Client: A tryptophan on one of the target's helices lies against both an asparagine and a leucine of my starting binder. The target is the C-terminal domain of gedE, a glutathione S-transferase-like protein from Aspergillus terreus.

Target sequence: DTNDAQHARQWLFFQASGQGPYYGQACWFKKYHPEPVPSALERYIKEMNRVSGVVDGYLAKQPVPPGGDGPWLVGNKCSFADLAWVSWQMTLKKIIQTEDGYDVENFPHLKNWLDRMVAREPVKKVLSAVMPPPS

Starting binder, 68 residues: MTLKELYRELKKLRVKLVKAQSKGLNTDKIIEYYVRTNFYINQIELGGKKKLRKKEIKEIEKFLKEVQ

This is the structural model for those sequences.
């Protein structure tokens, strides 16, 4: 419990310092910067791949409890540390193309983990509201 | 609502989520607002949104009152 709480905070820090800033910059240079800067996009896409690879590799090594609830970042249950990743992972899908150099299919354990979170009813409800289908 | 205020709300939501999980309570509403608040922060940090609209703020405030 105490170790789980500490590990969850460490993962939250990793998410806040690694995923958000670099995924955000990649999305910004791709969609919002006034003109293309391919070298900047390439740099941040490389970091997106590195960060995704760290999480994917970690999840690949975690035991999956009987009954299929897992793996999760800490313990055997979905926590705030896992859920913090959803917003950027889903936002990038609207902005970053596989031709840009990022493909979630290269990270099957991350993809499985993300899909499990997105399948939860409260998360689906949020996604329907903030990321509606194209008209 | 500012970015600083949204990060403060995230912290409150994390505390509520941990408490509810330890008590075996239903966490769906807390998870909904935790994830929604993370999306709002992303939109502001990405630069497509400067701050929340009044309607969005009312939704957050209503939810926080309901969570008790």
């Amino acid at each position: 419990d105490t170790n789980d709480a500490q590990h969850a905070r460490q993962w939250l820090f990793f998410q806040a310092s690694g995923q958000g800033p670099y995924y955000g910059q990649a999305c910004w240079f791709k969609k919002y910067h006034p003109e293309p800067v391919p070298s900047a996009l390439e740099r941040y896409i490389k970091e997106m791949n590195r960060v995704s690879g760290v999480v994917d590799g970690y999840l690949a090594k975690q035991p999956v409890p009987p009954g299929g609830d897992g793996p999760w970042l800490v313990g055997n249950k979905c926590s705030f540390a896992d859920l913090a990743w959803v917003s950027w992972q889903m936002t990038l899908k609207k902005i970053i193309q596989t031709e840009d150099g990022y493909d979630v299919e290269n990270f099957p354990h991350l993809k499985n983990w993300l899909d499990r979170m997105v399948a939860r009813e409260p998360v689906k409800k949020v996604l329907s509201a903030v990321m509606p289908p194209p008209s | 609502m500012t970015l600083k205020e949204l990060y403060r709300e995230l912290k409150k939501l994390r505390v509520k989520l941990v408490k509810a999980q330890s008590k075996g309570l239903n966490t769906d509403k807390i998870i909904e607002y935790y994830v929604r608040t993370n999306f709002y922060i992303n939109q502001i940090e990405l630069g497509g949104k400067k701050k929340l609209r009044k309607k969005e703020i009312k939704e957050i405030e209503k939810f926080l009152k309901e969570v008790q």

Consultant: That is the target's Trp88, met by Asn42 and Leu46 on the binder's second helix. All structures and binding changes here are computed, not measured, and reflect how a predictive model rates each variant's interface. Each trial is compared with the reference, the best design so far.

Client: The first trial pairs p.Leu17Ile with p.Glu32Tyr. What do those binder residues touch?

Consultant: Leu17, on the first helix, rests on the target's Phe80. Glu32, on the second, lies against the target's Val126 and forms a salt bridge with its Lys125. The pair is predicted to be harmless. Isoleucine only grazes Phe80, while tyrosine keeps both neighbours without the charge pairing, so the salt bridge looks dispensable.

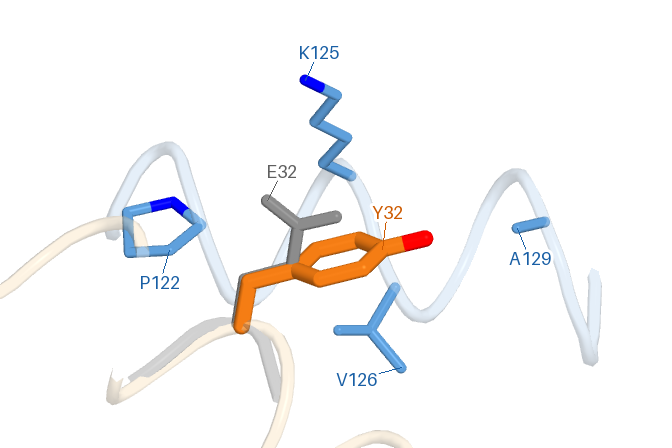
The site of p.Glu32Tyr near Lys125 and Val126, with the old side chain gray, the new one orange and target residues blue. Here and below, any dashes link polar atoms that lie close in one sampled model; some don't hold up in repeat predictions, and the text doesn't count them.

Client: What about p.Phe39Leu, further along the second helix?

Consultant: Phe39 spreads across the target's Ser87, Met90, Val126, Leu127, Val130 and Met131. Predicted affinity stays about level. Leucine retains only Ser87, Val130 and Met131, but the binder's Arg36 and Tyr40 now reach Val130, which may compensate.

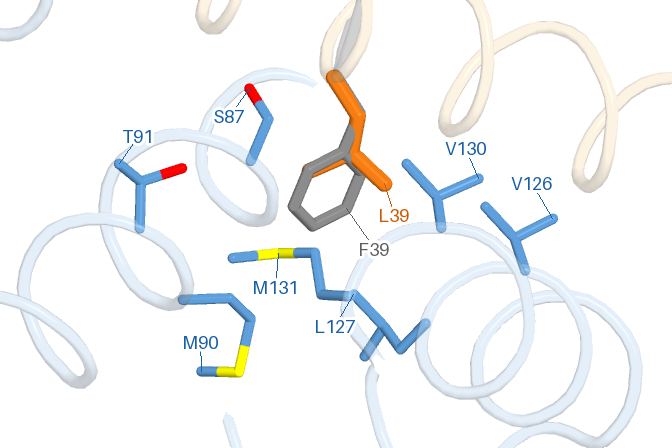
Mutation p.Phe39Leu, shown with the target's Ser87, Met90, Val130 and Met131.

Client: And p.Val35Leu, one turn back?

Consultant: Val35 sits against the target's Leu83 and Val126. The modelled interface is essentially unchanged. Leucine keeps Val126 and trades Leu83 for Val86 and Val123, apparently exchanging one set of hydrophobic partners for an equivalent one.

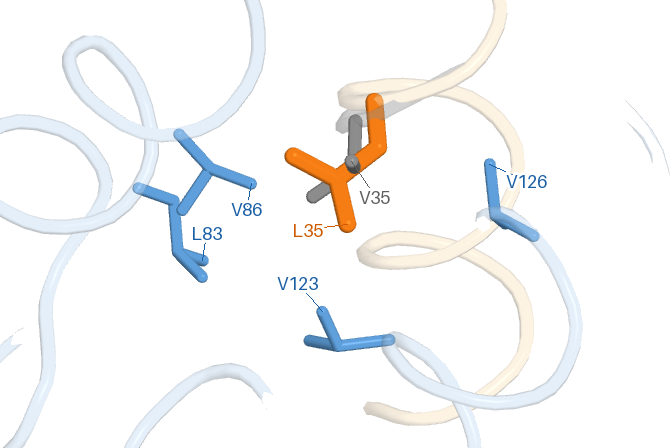
Mutation p.Val35Leu among the target's Leu83, Val86, Val123 and Val126.

Client: How does p.Leu46Tyr fare?

Consultant: Leu46 nestles among the target's Cys27, Trp28, Tyr32 and Trp88, a largely aromatic cluster. This variant is expected to bind about as well as the reference. Tyrosine keeps Trp88 but otherwise meets the target's Gly24 and Gln25, suggesting that a ring can find alternative packing here.

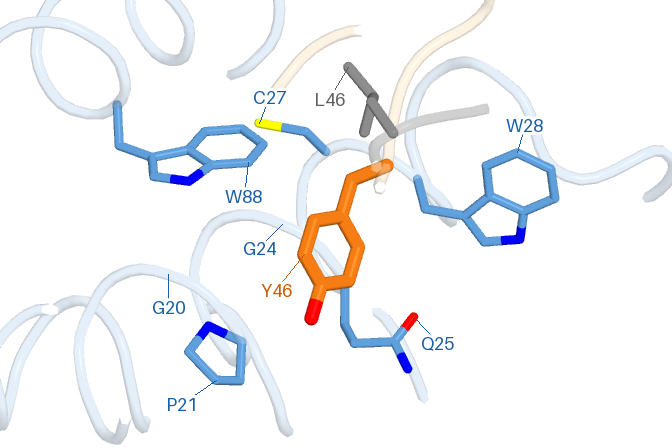
Mutation p.Leu46Tyr beside the target's Gly24, Gln25, Trp28 and Trp88.

Client: On the first helix, what does p.Gln21Met do?

Consultant: Gln21 hydrogen-bonds to the backbone of the target's Cys78. Predicted affinity hardly moves. Methionine gives up that bond and leans on the target's Lys77, seemingly an even trade. The starting design remains the reference.

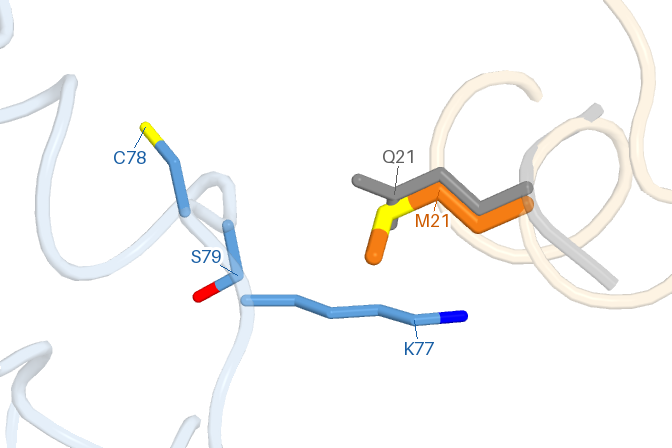
Mutation p.Gln21Met near the target's Lys77, Cys78 and Ser79.

Client: Suppose p.Glu32Asp comes together with p.Leu46Phe.

Consultant: These replace the partner of the target's Lys125 and the leucine in its aromatic cluster. The combination is predicted to be harmless. The shorter aspartate loses the salt bridge and touches just Val126, while phenylalanine meets the target's Pro21, Gly24 and Trp88. Like tyrosine, it may suffice because it keeps a large side chain against Trp88.

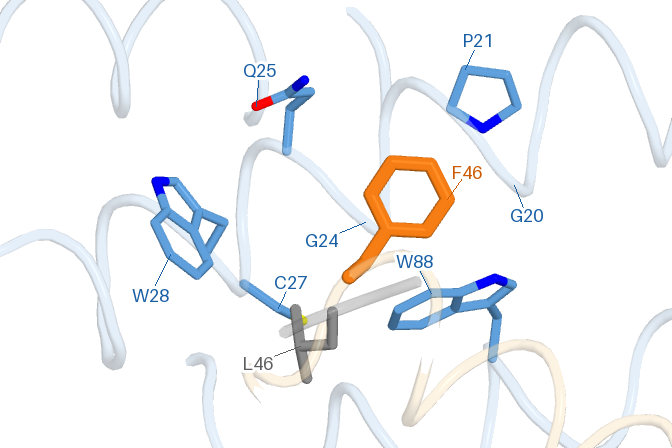
Mutation p.Leu46Phe with the target's Pro21, Gly24 and Trp88.

Client: And p.Glu32Ala with p.Phe39His?

Consultant: Glu32 supplies the salt bridge, and Phe39 covers the hydrophobic patch around the target's Val130. The modelled interface holds steady. Alanine merely brushes the target's Pro122 and Val126. Histidine keeps Val130 and Met131 and hydrogen-bonds to Ser87, perhaps offsetting the lost packing.

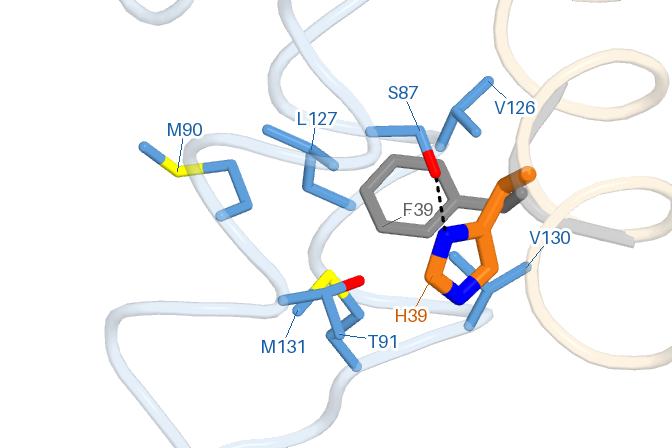
Mutation p.Phe39His beside the target's Ser87, Val130 and Met131.

Client: What happens with p.Arg14Tyr?

Consultant: Arg14, on the first helix, lies across the target's Leu12 and Phe80. No real change in affinity is predicted. Tyrosine touches the same pair, so a ring seems to offer nothing extra. Elsewhere, the binder's Asn42 switches its hydrogen bonding from the target's Ser87 and Trp88 to Thr91.

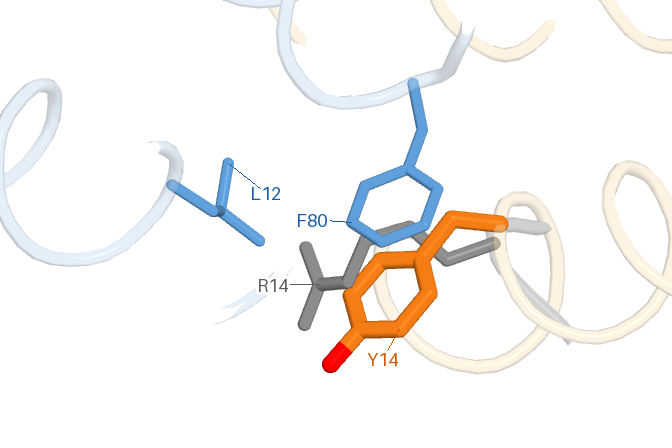
Mutation p.Arg14Tyr next to the target's Leu12 and Phe80.

Client: How about p.Arg14Gly together with p.Gly47Lys?

Consultant: Arg14 has those two hydrophobic partners, whereas Gly47, late in the second helix, has no steady contact. The modelled interface improves, and this double mutant becomes the reference. Gly14 scarcely reaches Phe80, Lys47 rests on the target's Tyr32, and the binder's Tyr34 picks up the target's Ala84. Lysine's long chain suits an aromatic face, and removing arginine might ease the fit, but neither mutation can be credited alone.

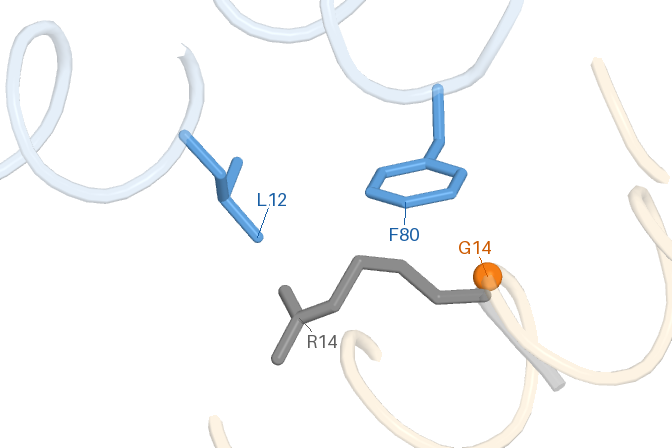
Mutation p.Arg14Gly, shown with the target's Leu12 and Phe80.

Client: What does p.Gln21Met do on this background?

Consultant: Gln21 still bonds to the backbone of the target's Cys78. Predicted affinity rises, so Met21 joins Gly14 and Lys47 in the reference. This time methionine settles on the target's Phe80, a good match for a flexible nonpolar chain. The binder's Val18 gains the target's Leu12 and its Lys51 gains the target's Tyr32, while the Leu17 contact with Phe80 and the Tyr34 contact with Ala84 lapse. Since the same mutation is neutral in the starting design, its value appears to depend on the earlier pair.

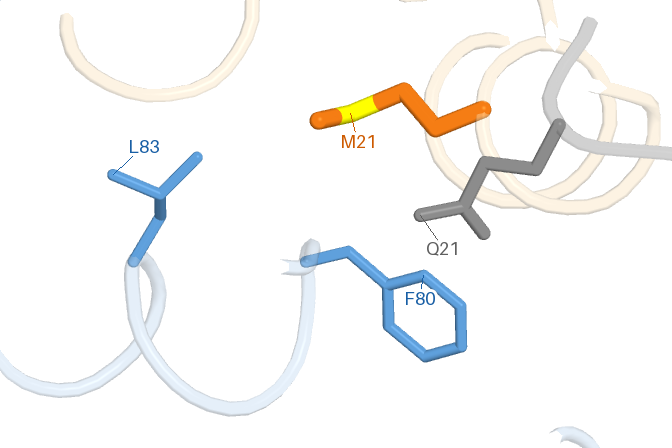
Mutation p.Gln21Met near the target's Phe80 and Leu83, with the old binder laid onto the new pose.

Client: Then p.Leu46Ala?

Consultant: Leu46 occupies the cluster of the target's Cys27, Trp28, Tyr32 and Trp88. The mutant is expected to be a much weaker binder. Alanine retains only Trp88. Given that tyrosine and phenylalanine are tolerated in the starting design, bulk is probably what this position needs. The first helix also shifts its contacts: Met21 slips from the target's Phe80 to Lys77, Leu17 returns to Phe80, and Val18 leaves Leu12.

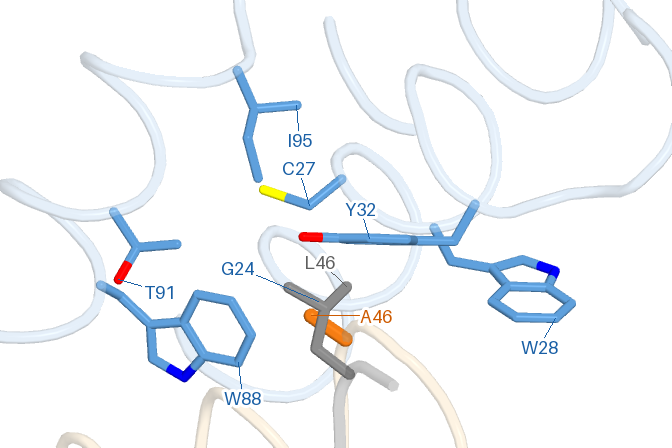
Mutation p.Leu46Ala among the target's Cys27, Trp28, Tyr32 and Trp88.

Client: What of p.Phe39Met with p.Lys51Gly?

Consultant: Phe39 covers its broad hydrophobic patch, and Lys51, in a binder loop, touches the target's Tyr32. The modelled interface deteriorates. Methionine loses the target's Met90 and Val126, glycine makes no lasting contact, and the first helix shifts in the same way. Lost packing at either position could be responsible.

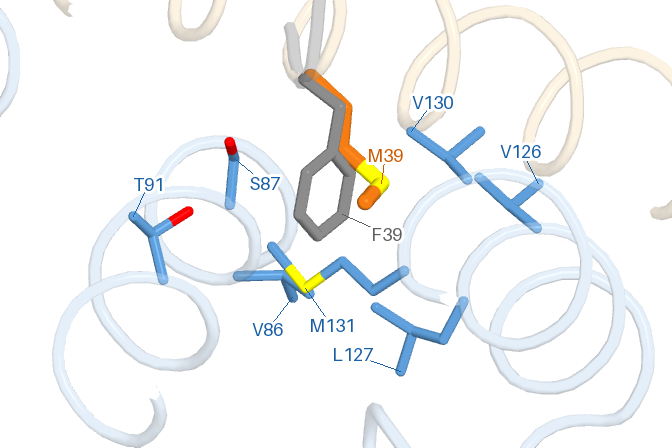
Mutation p.Phe39Met with the target's Ser87, Leu127, Val130 and Met131.

Client: And p.Lys51Arg on its own?

Consultant: It replaces the lysine on the target's Tyr32 while keeping the positive charge. Predicted affinity falls sharply. Arginine finds no steady partner, and the binder's Met21 again leaves the target's Phe80. Charge alone seems insufficient, though the contacts do not explain why the fall exceeds that of the variant carrying glycine here.

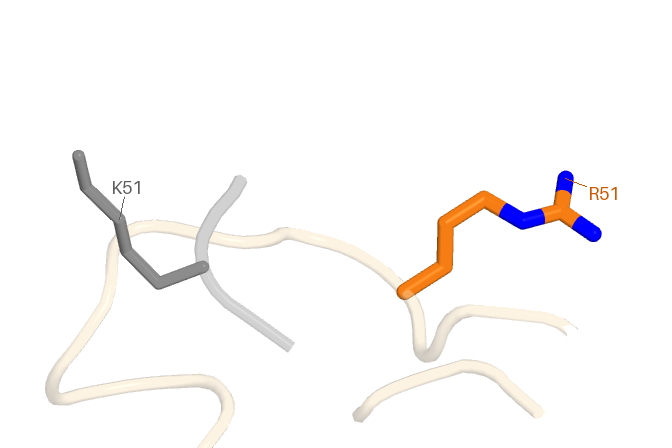
Mutation p.Lys51Arg with the old binder laid onto the new pose and no target residue close enough to be drawn.

Client: How does p.Phe39Val compare?

Consultant: Phe39 reaches from the target's Ser87 and Met90 across to Met131. The mutation is predicted to be harmful. Valine keeps only Val130 and Met131, the first-helix shift recurs, and the binder's Lys51 leaves the target's Tyr32. Valine may be too short to span the patch, although leucine and histidine, both tolerated, are tested on a different background.

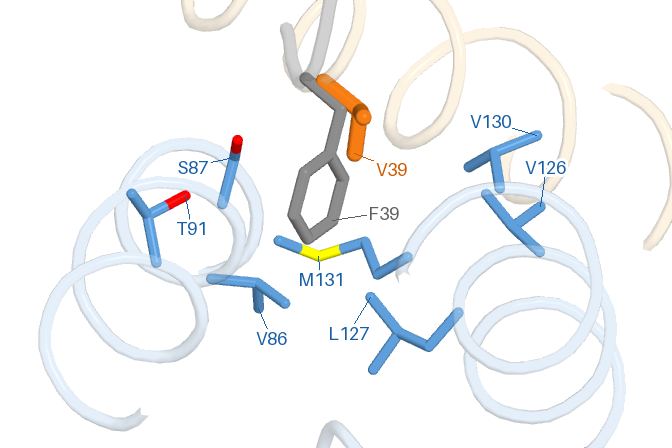
Mutation p.Phe39Val near the target's Ser87, Val130 and Met131.

Client: What about p.Asp28Ser, early in the second helix?

Consultant: Asp28 leans on the target's Pro122. This variant is expected to be a weaker binder. Serine hardly touches the proline and the first helix shifts again, though the binder's Lys51 gains a hydrogen bond to the backbone of the target's Tyr32. The aspartate may help seat this end of the helix.

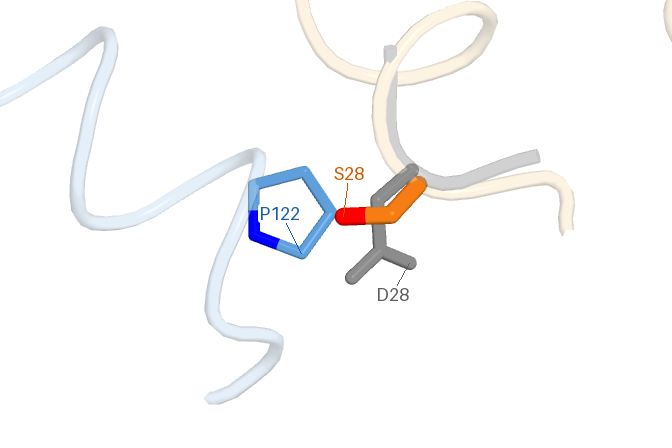
Mutation p.Asp28Ser beside the target's Pro122.

Client: And p.Arg36Ser?

Consultant: Arg36 lies against the target's Val126. The modelled interface deteriorates markedly. Serine still touches Val126, so the local contacts do not explain the drop. The binder's Tyr40 loses the target's Val130, and the first helix shifts once more. That shift accompanies every variant of this reference, so its pose may be easily disturbed, and these losses need not be purely local effects.

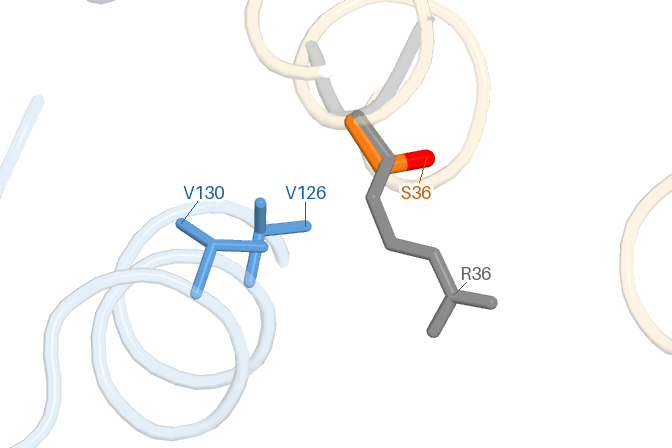
Mutation p.Arg36Ser with the target's Val126 and Val130.

Client: Which design is best overall?

Consultant: The one carrying p.Arg14Gly, p.Gln21Met and p.Gly47Lys. It is expected to be a much stronger binder than the start, and its interface is predicted with confidence.

Final binder: MTLKELYRELKKLGVKLVKAMSKGLNTDKIIEYYVRTNFYINQIELKGKKKLRKKEIKEIEKFLKEVQ

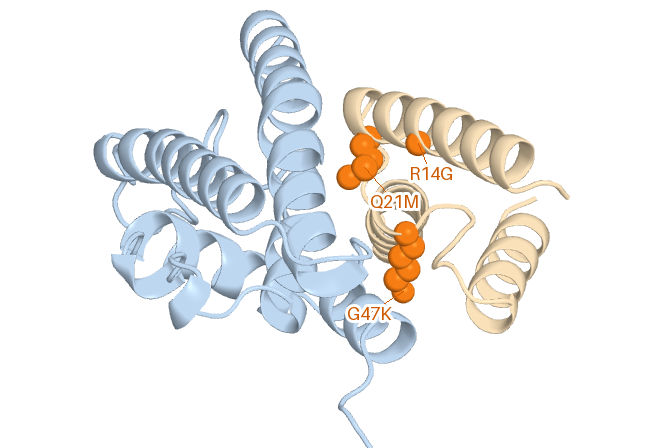
The whole final complex, with the target pale blue, the binder pale orange and the side chains that differ from the start as orange spheres.

Client: So what does this target want from a binder?

Consultant: The predictions favor a helix laying substantial side chains along a mostly hydrophobic surface. Binder position 46 needs bulk against the target's Trp88, with leucine also reaching Trp28 and Tyr32. Phenylalanine at 39 gives the broadest coverage from Met90 to Met131. Between them, the binder's Asn42 hydrogen-bonds to Ser87 and Trp88, while its Ile31, Tyr34 and Val35 cover Leu83, though of these only Val35 is varied.

At the edges, the predictions favor methionine at 21 on the target's Phe80, in company with glycine at 14 and lysine at 47. Lysines at 47 and 51 both rest on the target's Tyr32. The binder's Asp28 and Arg36 are worth keeping, whereas its salt bridge from 32 looks optional, at least in the starting design. The substitutions to avoid are alanine at 46, valine at 39, serine at 28 or 36, and arginine at 51.